Side-chain recognition between a minibinder and a bacterial methylated-DNA--protein-cysteine methyltransferase

Target sequence: MTSVTEVLIESRMETPIGLMIVLSDREGVLRALDWEDHEDRLHRLLRRQYPVPAVLRTGAMPDDIHKAMKRYFDGDLTAIDVLPVRTGGTAFQHRVWEGLRRIPAGETRSYGALADAIGHPAAVRAVGAANGANPIGIVVPCHRVIGANGSLTGYGGGLARKQWLLAHERRP

Starting binder sequence: MRMSAKERYEAAERAFERLVAEVFEAAREANGNDDEDDDEAVIYSLTDEQFDLIDRAEVIMFRAWRAFEEAERRQ

Predicted structure:
């Protein structure tokens, strides 16, 4: 087995909350989702995920990703649930991100509740750190985790985006 | 040592969370954020070095978790 340099295709899409950046692999699988005004964060997360730096190319967004994201922003909140994702990261991070995908749109969880749900009830801060290291915003819904007091004090894409996403998902 | 797989995991989980709490405290002090309840803001200020510390500790905890999980399955 040889180490393979990942080739990721960068594409962009206008949304109600800004210019969204998507990275997909050669198979069209979603690898990252972030924002034009947070590109430094996106690149930092990529450096942490790929021991050999990924090669980035500009290209078309895969049709399934584009259609699902458009449907999501148009109010079809579950359209993104079927999107396959693939990430680097640690086994613990993967467990947290899988747990995030089980939180339905319109619901939120505390960090403690998420830690409980994934079988690591004492690791609340570590779950928070893994939540913050999430490379795939929205589709891996780190915005659905809030502080135990209901606070929305942080989100990798900015607090305004978190507030918008949560309000968008509460719509009947 | 005669600790069960469960006891080894529980000890590793506590050690992991203690280390992460120390990392959070250091980040809070460096950034001037003294709100103890604002861990969410701290999450988004962690440096690459701080994430590396957490990632290394996580490997130890998760290895103990898998051993515990396997022991439970064999019962």
């Amino acid at each position: 087995m040889t180490s393979v340099t990942e080739v990721l295709i960068e594409s962009r899409m206008e949304t109600p909350i800004g210019l969204m950046i998507v990275l997909s692999d050669r198979e069209g699988v979603l690898r990252a989702l972030d924002w034009e005004d947070h590109e430094d964060r996106l690149h930092r997360l990529l450096r942490r995920q790929y021991p050999v730096p990924a090669v980035l190319r500009t290209g078309a967004m895969p049709d399934d990703i584009h259609k699902a994201m458009k449907r999501y922003f148009d109010g079809d909140l579950t359209a993104i649930d079927v999107l396959p994702v693939r990430t680097g990261g640690t086994a613990f991070q993967h467990r947290v991100w899988e747990g995030l995908r089980r939180i339905p749109a319109g619901e939120t969880r505390s960090y403690g509740a998420l830690a409980d749900a994934i079988g690591h009830p004492a690791a609340v801060r570590a779950v928070g750190a893994a939540n913050g290291a999430n490379p795939i915003g929205i589709v891996v819904p780190c915005h659905r985790v809030i502080g135990a007091n209901g606070s929305l004090t942080g989100y990798g894409g900015g607090l305004a985006r978190k507030q918008w996403l949560l309000a968008h998902e509460r719509r009947p | 040592m005669r600790m069960s797989a469960k006891e080894r995991y529980e000890a590793a989980e506590r050690a992991f969370e203690r280390l992460v709490a120390e990392v959070f405290e250091a980040a809070r002090e460096a950034n001037g954020n003294d709100d103890e309840d604002d861990d969410e803001a701290v999450i988004y200020s962690l440096t690459d070095e701080q994430f590396d510390l957490i990632d290394r500790a996580e490997v130890i905890m998760f290895r103990a978790w898998r051993a515990f999980e396997e022991a439970e399955r064999r019962q």

The site on this DNA repair enzyme lay beneath three helices of the 75-residue binder. Helix 1 followed the target's G119–A126 stretch, helix 2 met Y111 and the T153–G156 loop, and helix 3 ran from R44 and R48 to F92, R95 and H120. Nothing was measured in a laboratory: the structures were computed, and each effect was judged from the modelled interface.

Mutant 1. A64F, in the binder's helix 3, was predicted to stabilize the complex and was kept. Neither alanine nor phenylalanine made lasting contact with the target, so the contacts did not explain the gain.

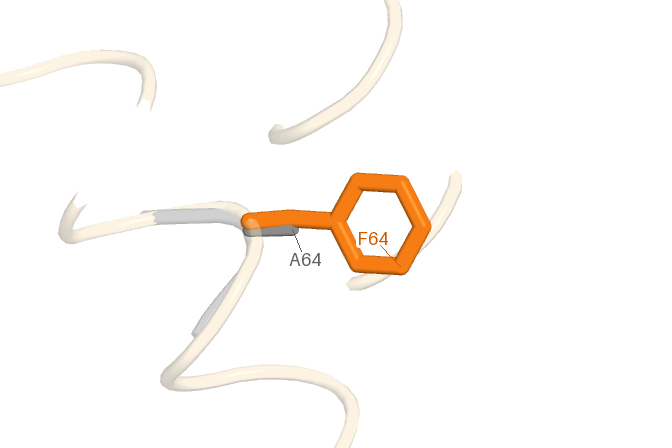
A64F, with no target residue near enough to draw; close-ups show old side chains in gray, new ones in orange and target residues in blue. Here and below, any dashes link polar atoms that lie close in one sampled model; the text follows the consensus of the predictions, so the two can differ.

Mutant 2. E13D, in helix 1, made binding less likely by the model and was dropped. Glutamate had rested against the target's H120 and A122 and hydrogen-bonded to the A122 backbone. Aspartate is one methylene shorter, but the mutant could not be placed reliably, leaving the cause uncertain.

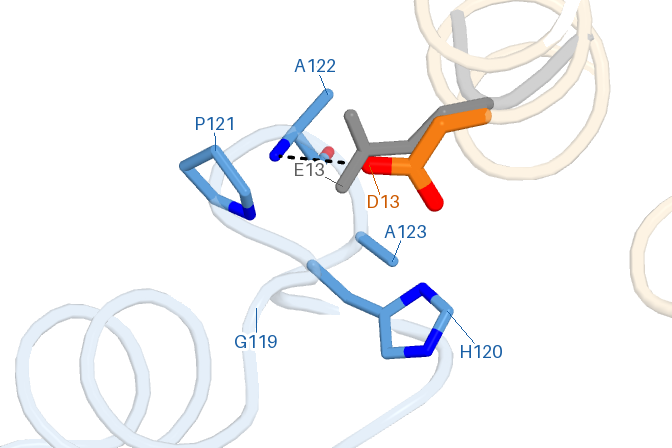
E13D beside target residues G119–A123.

Mutant 3. With F62D, in helix 3, the complex was predicted to be more stable, and the mutation joined A64F. Phenylalanine had lain against the target's A91 and R95, whereas aspartate formed a salt bridge with R95. Pairing with the arginine's charge was apparently worth more than covering it with a ring.

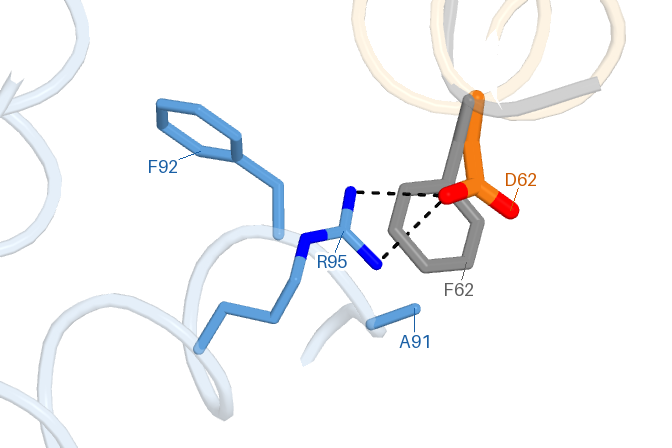
F62D with target residues A91, F92 and R95.

Mutant 4. W65Y, in helix 3, left predicted stability about level and was not adopted. Tyrosine leaned on the target's R95 and H120 just as tryptophan had, suggesting that either aromatic ring sufficed. Elsewhere, binder A21 lost touch with target R125.

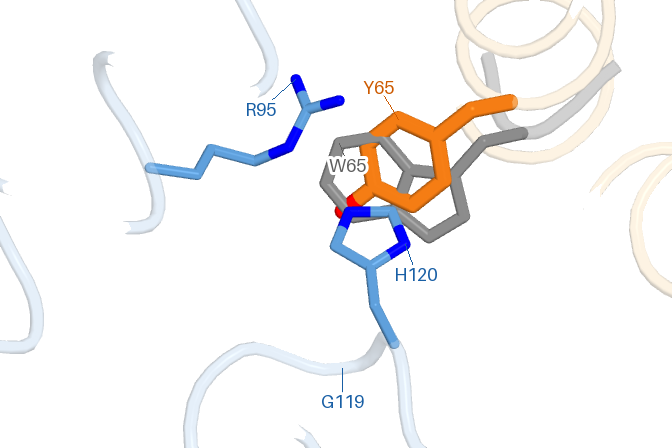
W65Y with target residues R95, G119 and H120.

Mutant 5. Y44V, in helix 2, was predicted to destabilize the complex and was discarded. Tyrosine had covered the target's G132, G154, Y155 and G156, while valine only grazed target R44. Binder D38 also lost its hold on target T153. Glycines leave backbone exposed, which a broad ring probably covered better than a short, branched side chain could.

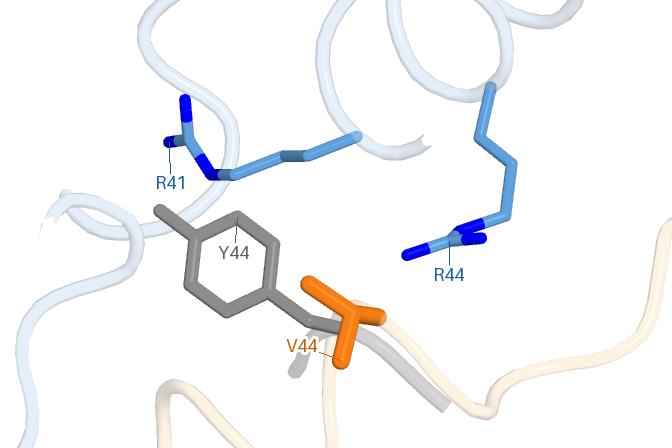
Y44V near target R41 and R44, with the old binder superimposed on the new pose.

Mutant 6. The model rated E17D, in helix 1, less likely to bind, so glutamate stayed. It had hydrogen-bonded to the backbone of the target's V124, R125 and A126, whereas aspartate merely touched A122 and A123. These residues mark the start of a target helix, where free amide groups welcome a carboxylate. The shorter side chain presumably could not reach them.

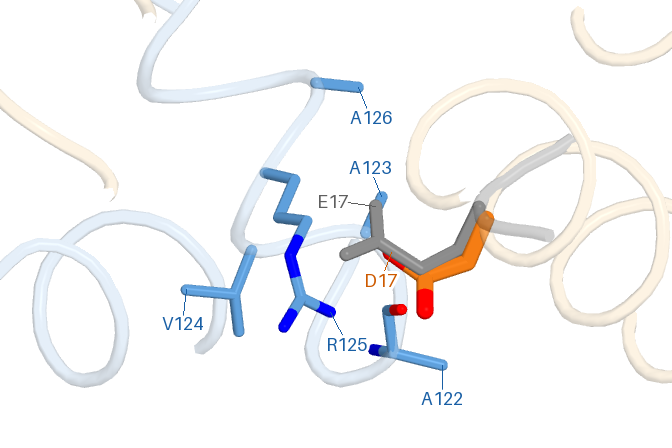
E17D with target residues A122–A126.

Mutant 7. E40R in helix 2, T47D in the following loop and D48S in helix 3 were together predicted to destabilize the complex greatly, and were rejected. E40 had hydrogen-bonded to the target's Y111 and T153 and paired with K162. D48 had formed salt bridges with target R44 and R47, while T47 had no persistent partner. Losing two acids that faced basic residues was a plausible cause, but no dependable pose emerged and no single mutation could be blamed.

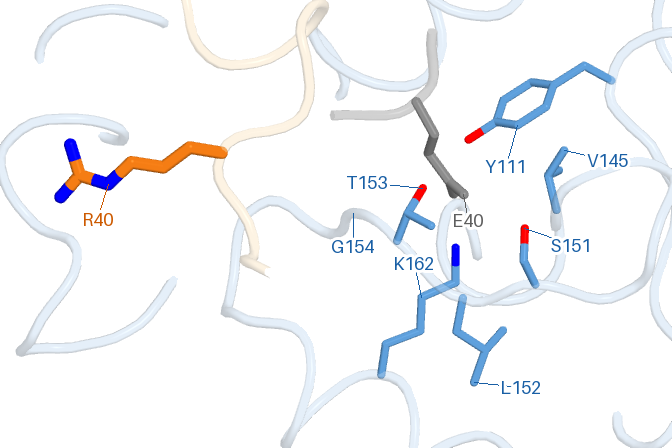
E40R near target Y111, T153, G154 and K162, with the mutant superimposed on the earlier design's pose.

Mutant 8. Y44R lowered the modelled likelihood of binding and was set aside. Arginine only brushed the target's R44, G154 and Y155, and binder D38 again lost its hydrogen bond to T153. Taken with the valine result, this suggested that the glycine-rich patch needed a flat ring, for which length was no substitute.

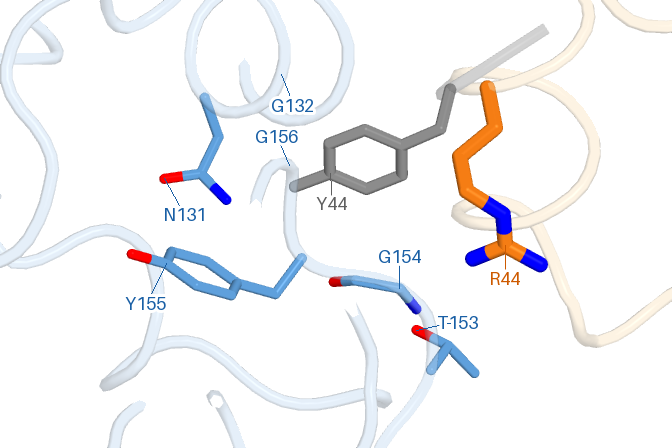
Y44R with target residues N131, G132 and T153–G156.

Mutant 9. D55E, E58H and W65R, all in helix 3, made binding far less likely by the model, and none was retained. D55 had touched the target's T90, E58 had hydrogen-bonded to T90 and lain against F92, and W65 had covered R95 and H120. An arginine beside R95 might have been repelled, but without a trustworthy pose or separate tests the cause remained open.

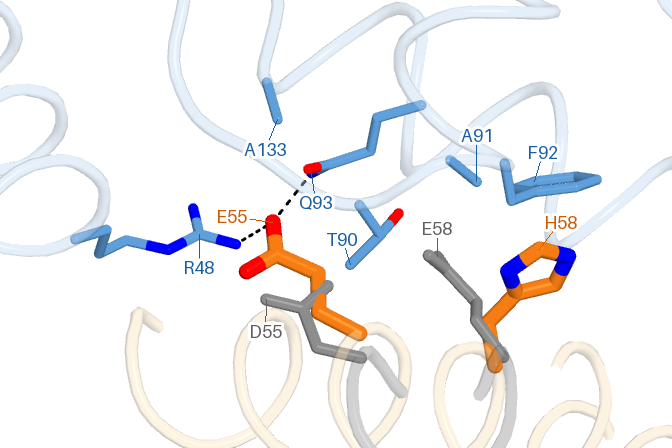
E58H and D55E near target R48, T90, F92 and Q93.

Mutant 10. Y9F, in helix 1, was predicted to stabilize the complex and entered the best design so far, alongside A64F and F62D. Removing the hydroxyl ended hydrogen bonds to the target's H120 and the G119 backbone, but the ring stayed against H120. Binder E13 gained a hydrogen bond to H120 and a contact with A123, which may have outweighed the loss.

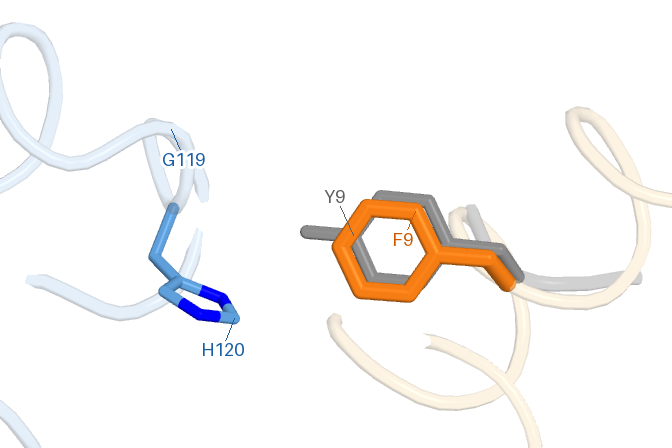
Y9F with target residues G119 and H120.

Mutant 11. Predicted stability was essentially unchanged by E40D, and glutamate was retained. Aspartate preserved the hydrogen bonds to the target's Y111, T153 side chain and G154 backbone, but gave up the T153 backbone bond and the K162 salt bridge. That bridge therefore seemed dispensable while a carboxylate held the other partners.

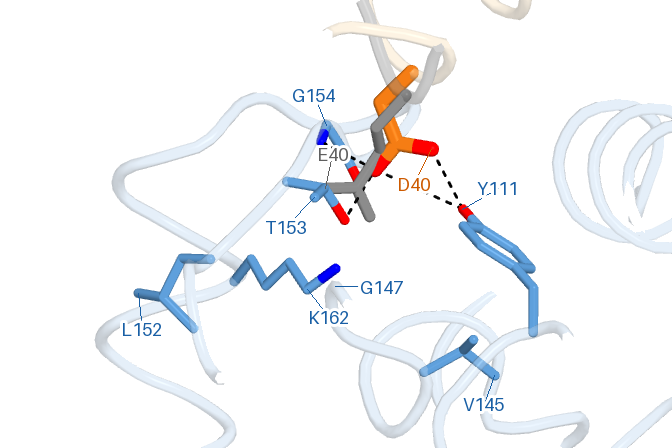
E40D among target residues Y111, T153, G154 and K162.

Mutant 12. I43F, in helix 2, was predicted to destabilize the complex and was not kept. Both side chains sat against the target's Y111 and G128, although binder D55 lost contact with T90. The ring may have fitted less comfortably and shifted the binder, but the contacts gave no clear explanation.

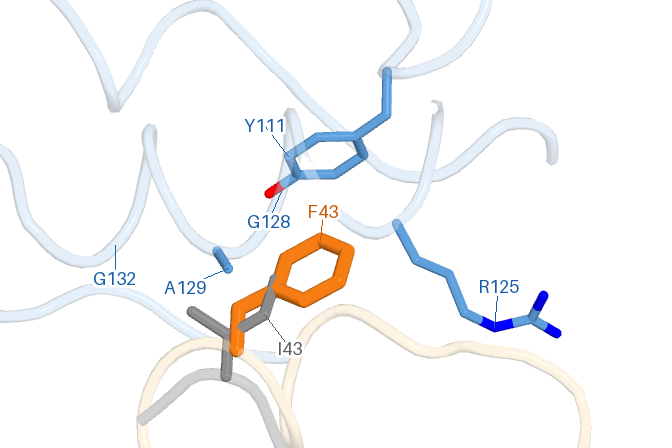
I43F near target Y111, R125, G128 and A129.

Mutant 13. By the model, E40Q was less likely to bind, and it was dropped. Glutamine still hydrogen-bonded to the target's Y111, but lost the bonds to T153 and G154 and the K162 salt bridge. Since aspartate had been tolerated, the carboxylate appeared to matter more here than side-chain length.

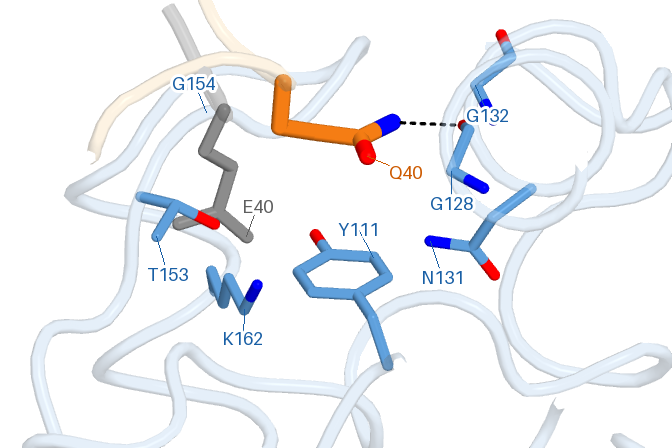
E40Q with target residues Y111, T153, G154 and K162.

Mutant 14. For E17Q, the prediction was a large loss of stability, so it was rejected. Glutamine touched only the target's A122 and A123, forfeiting the backbone hydrogen bonds to R125 and A126. Binder E13 and F16 lost packing too. As neither a shorter acid nor an equally long amide served, this position seemed to require both reach and charge.

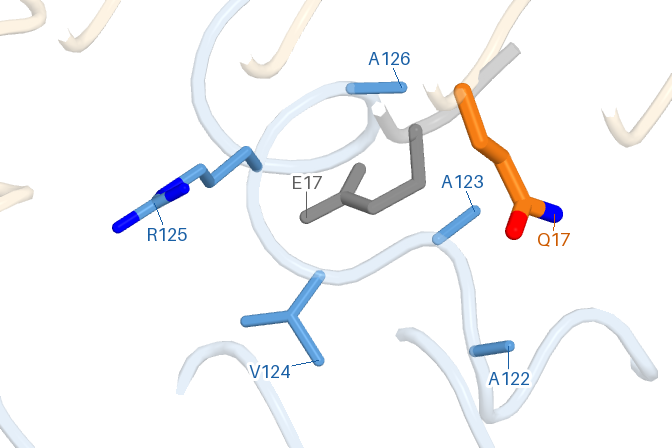
E17Q beside target residues A122–A126.

Mutant 15. I43H reduced the predicted stability of the complex, and isoleucine remained. Histidine left the target's Y111 and G128 for A129 and G132. Binder D38 and E40 lost hydrogen bonds to T153, and E40 lost its bridge to K162. With both rings faring poorly, a compact aliphatic side chain seemed better suited to seating helix 2.

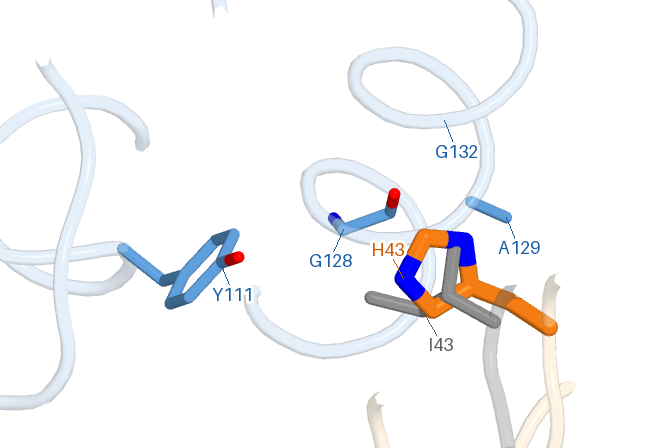
I43H with target residues Y111, G128, A129 and G132.

Mutant 16. E13D in helix 1, with F51Y and W65Y in helix 3, was predicted to stabilize the complex, and all three were kept. Y51 preserved phenylalanine's contacts with the target's R48 and A129 and added a hydrogen bond to the A129 backbone. D13 still hydrogen-bonded to H120 and the A122 backbone, Y65 stayed against R95 and H120, and binder E17 gained a salt bridge with R125. The Y51 bond may have helped, but F51Y was never tested alone. E13D had been unfavorable by itself before Y9F was introduced, so its effect may have depended on the surrounding residues.

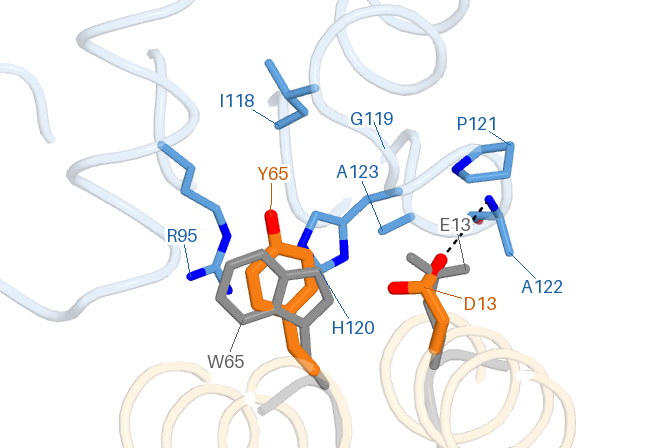
E13D and W65Y with target residues R95 and I118–A123.

The best design overall carried Y9F, E13D, F51Y, F62D, A64F and W65Y. Its interface was modelled with confidence, and it was predicted to be far more likely to bind than the starting design.

Final binder sequence: MRMSAKERFEAADRAFERLVAEVFEAAREANGNDDEDDDEAVIYSLTDEQYDLIDRAEVIMDRFYRAFEEAERRQ

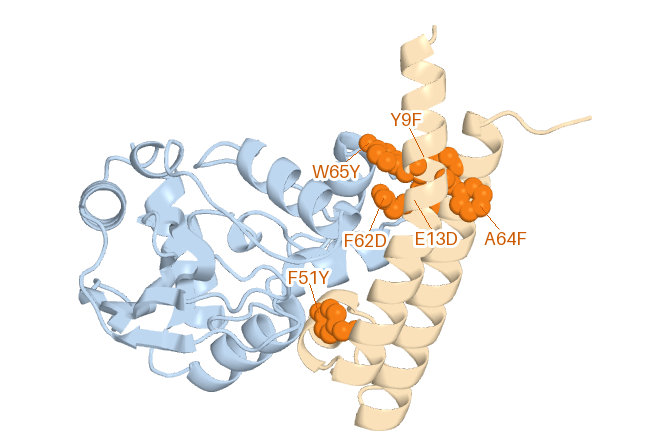
The final complex, with the target in pale blue, the binder in pale orange and side chains that differ from the start as orange spheres.

The predictions favored acids at several binder positions: glutamate at 17 for the target's V124–A126 backbone, either glutamate or aspartate at 40 for Y111 and T153, and aspartate at 62 for R95. Binder D39, D48, D52 and D55 also paired with target arginines, though none was tested alone.

Among the packing residues, the model favored tyrosine at binder position 44 over the target's glycine-rich patch, isoleucine at 43 against Y111 and G128, and phenylalanine at 9 beside H120. Either tryptophan or tyrosine served at 65, and Y51 was favored only as part of a combination. The predictions argued against shortening E17, replacing E17 or E40 with an amide, putting a ring at 43, or exchanging Y44 for valine or arginine.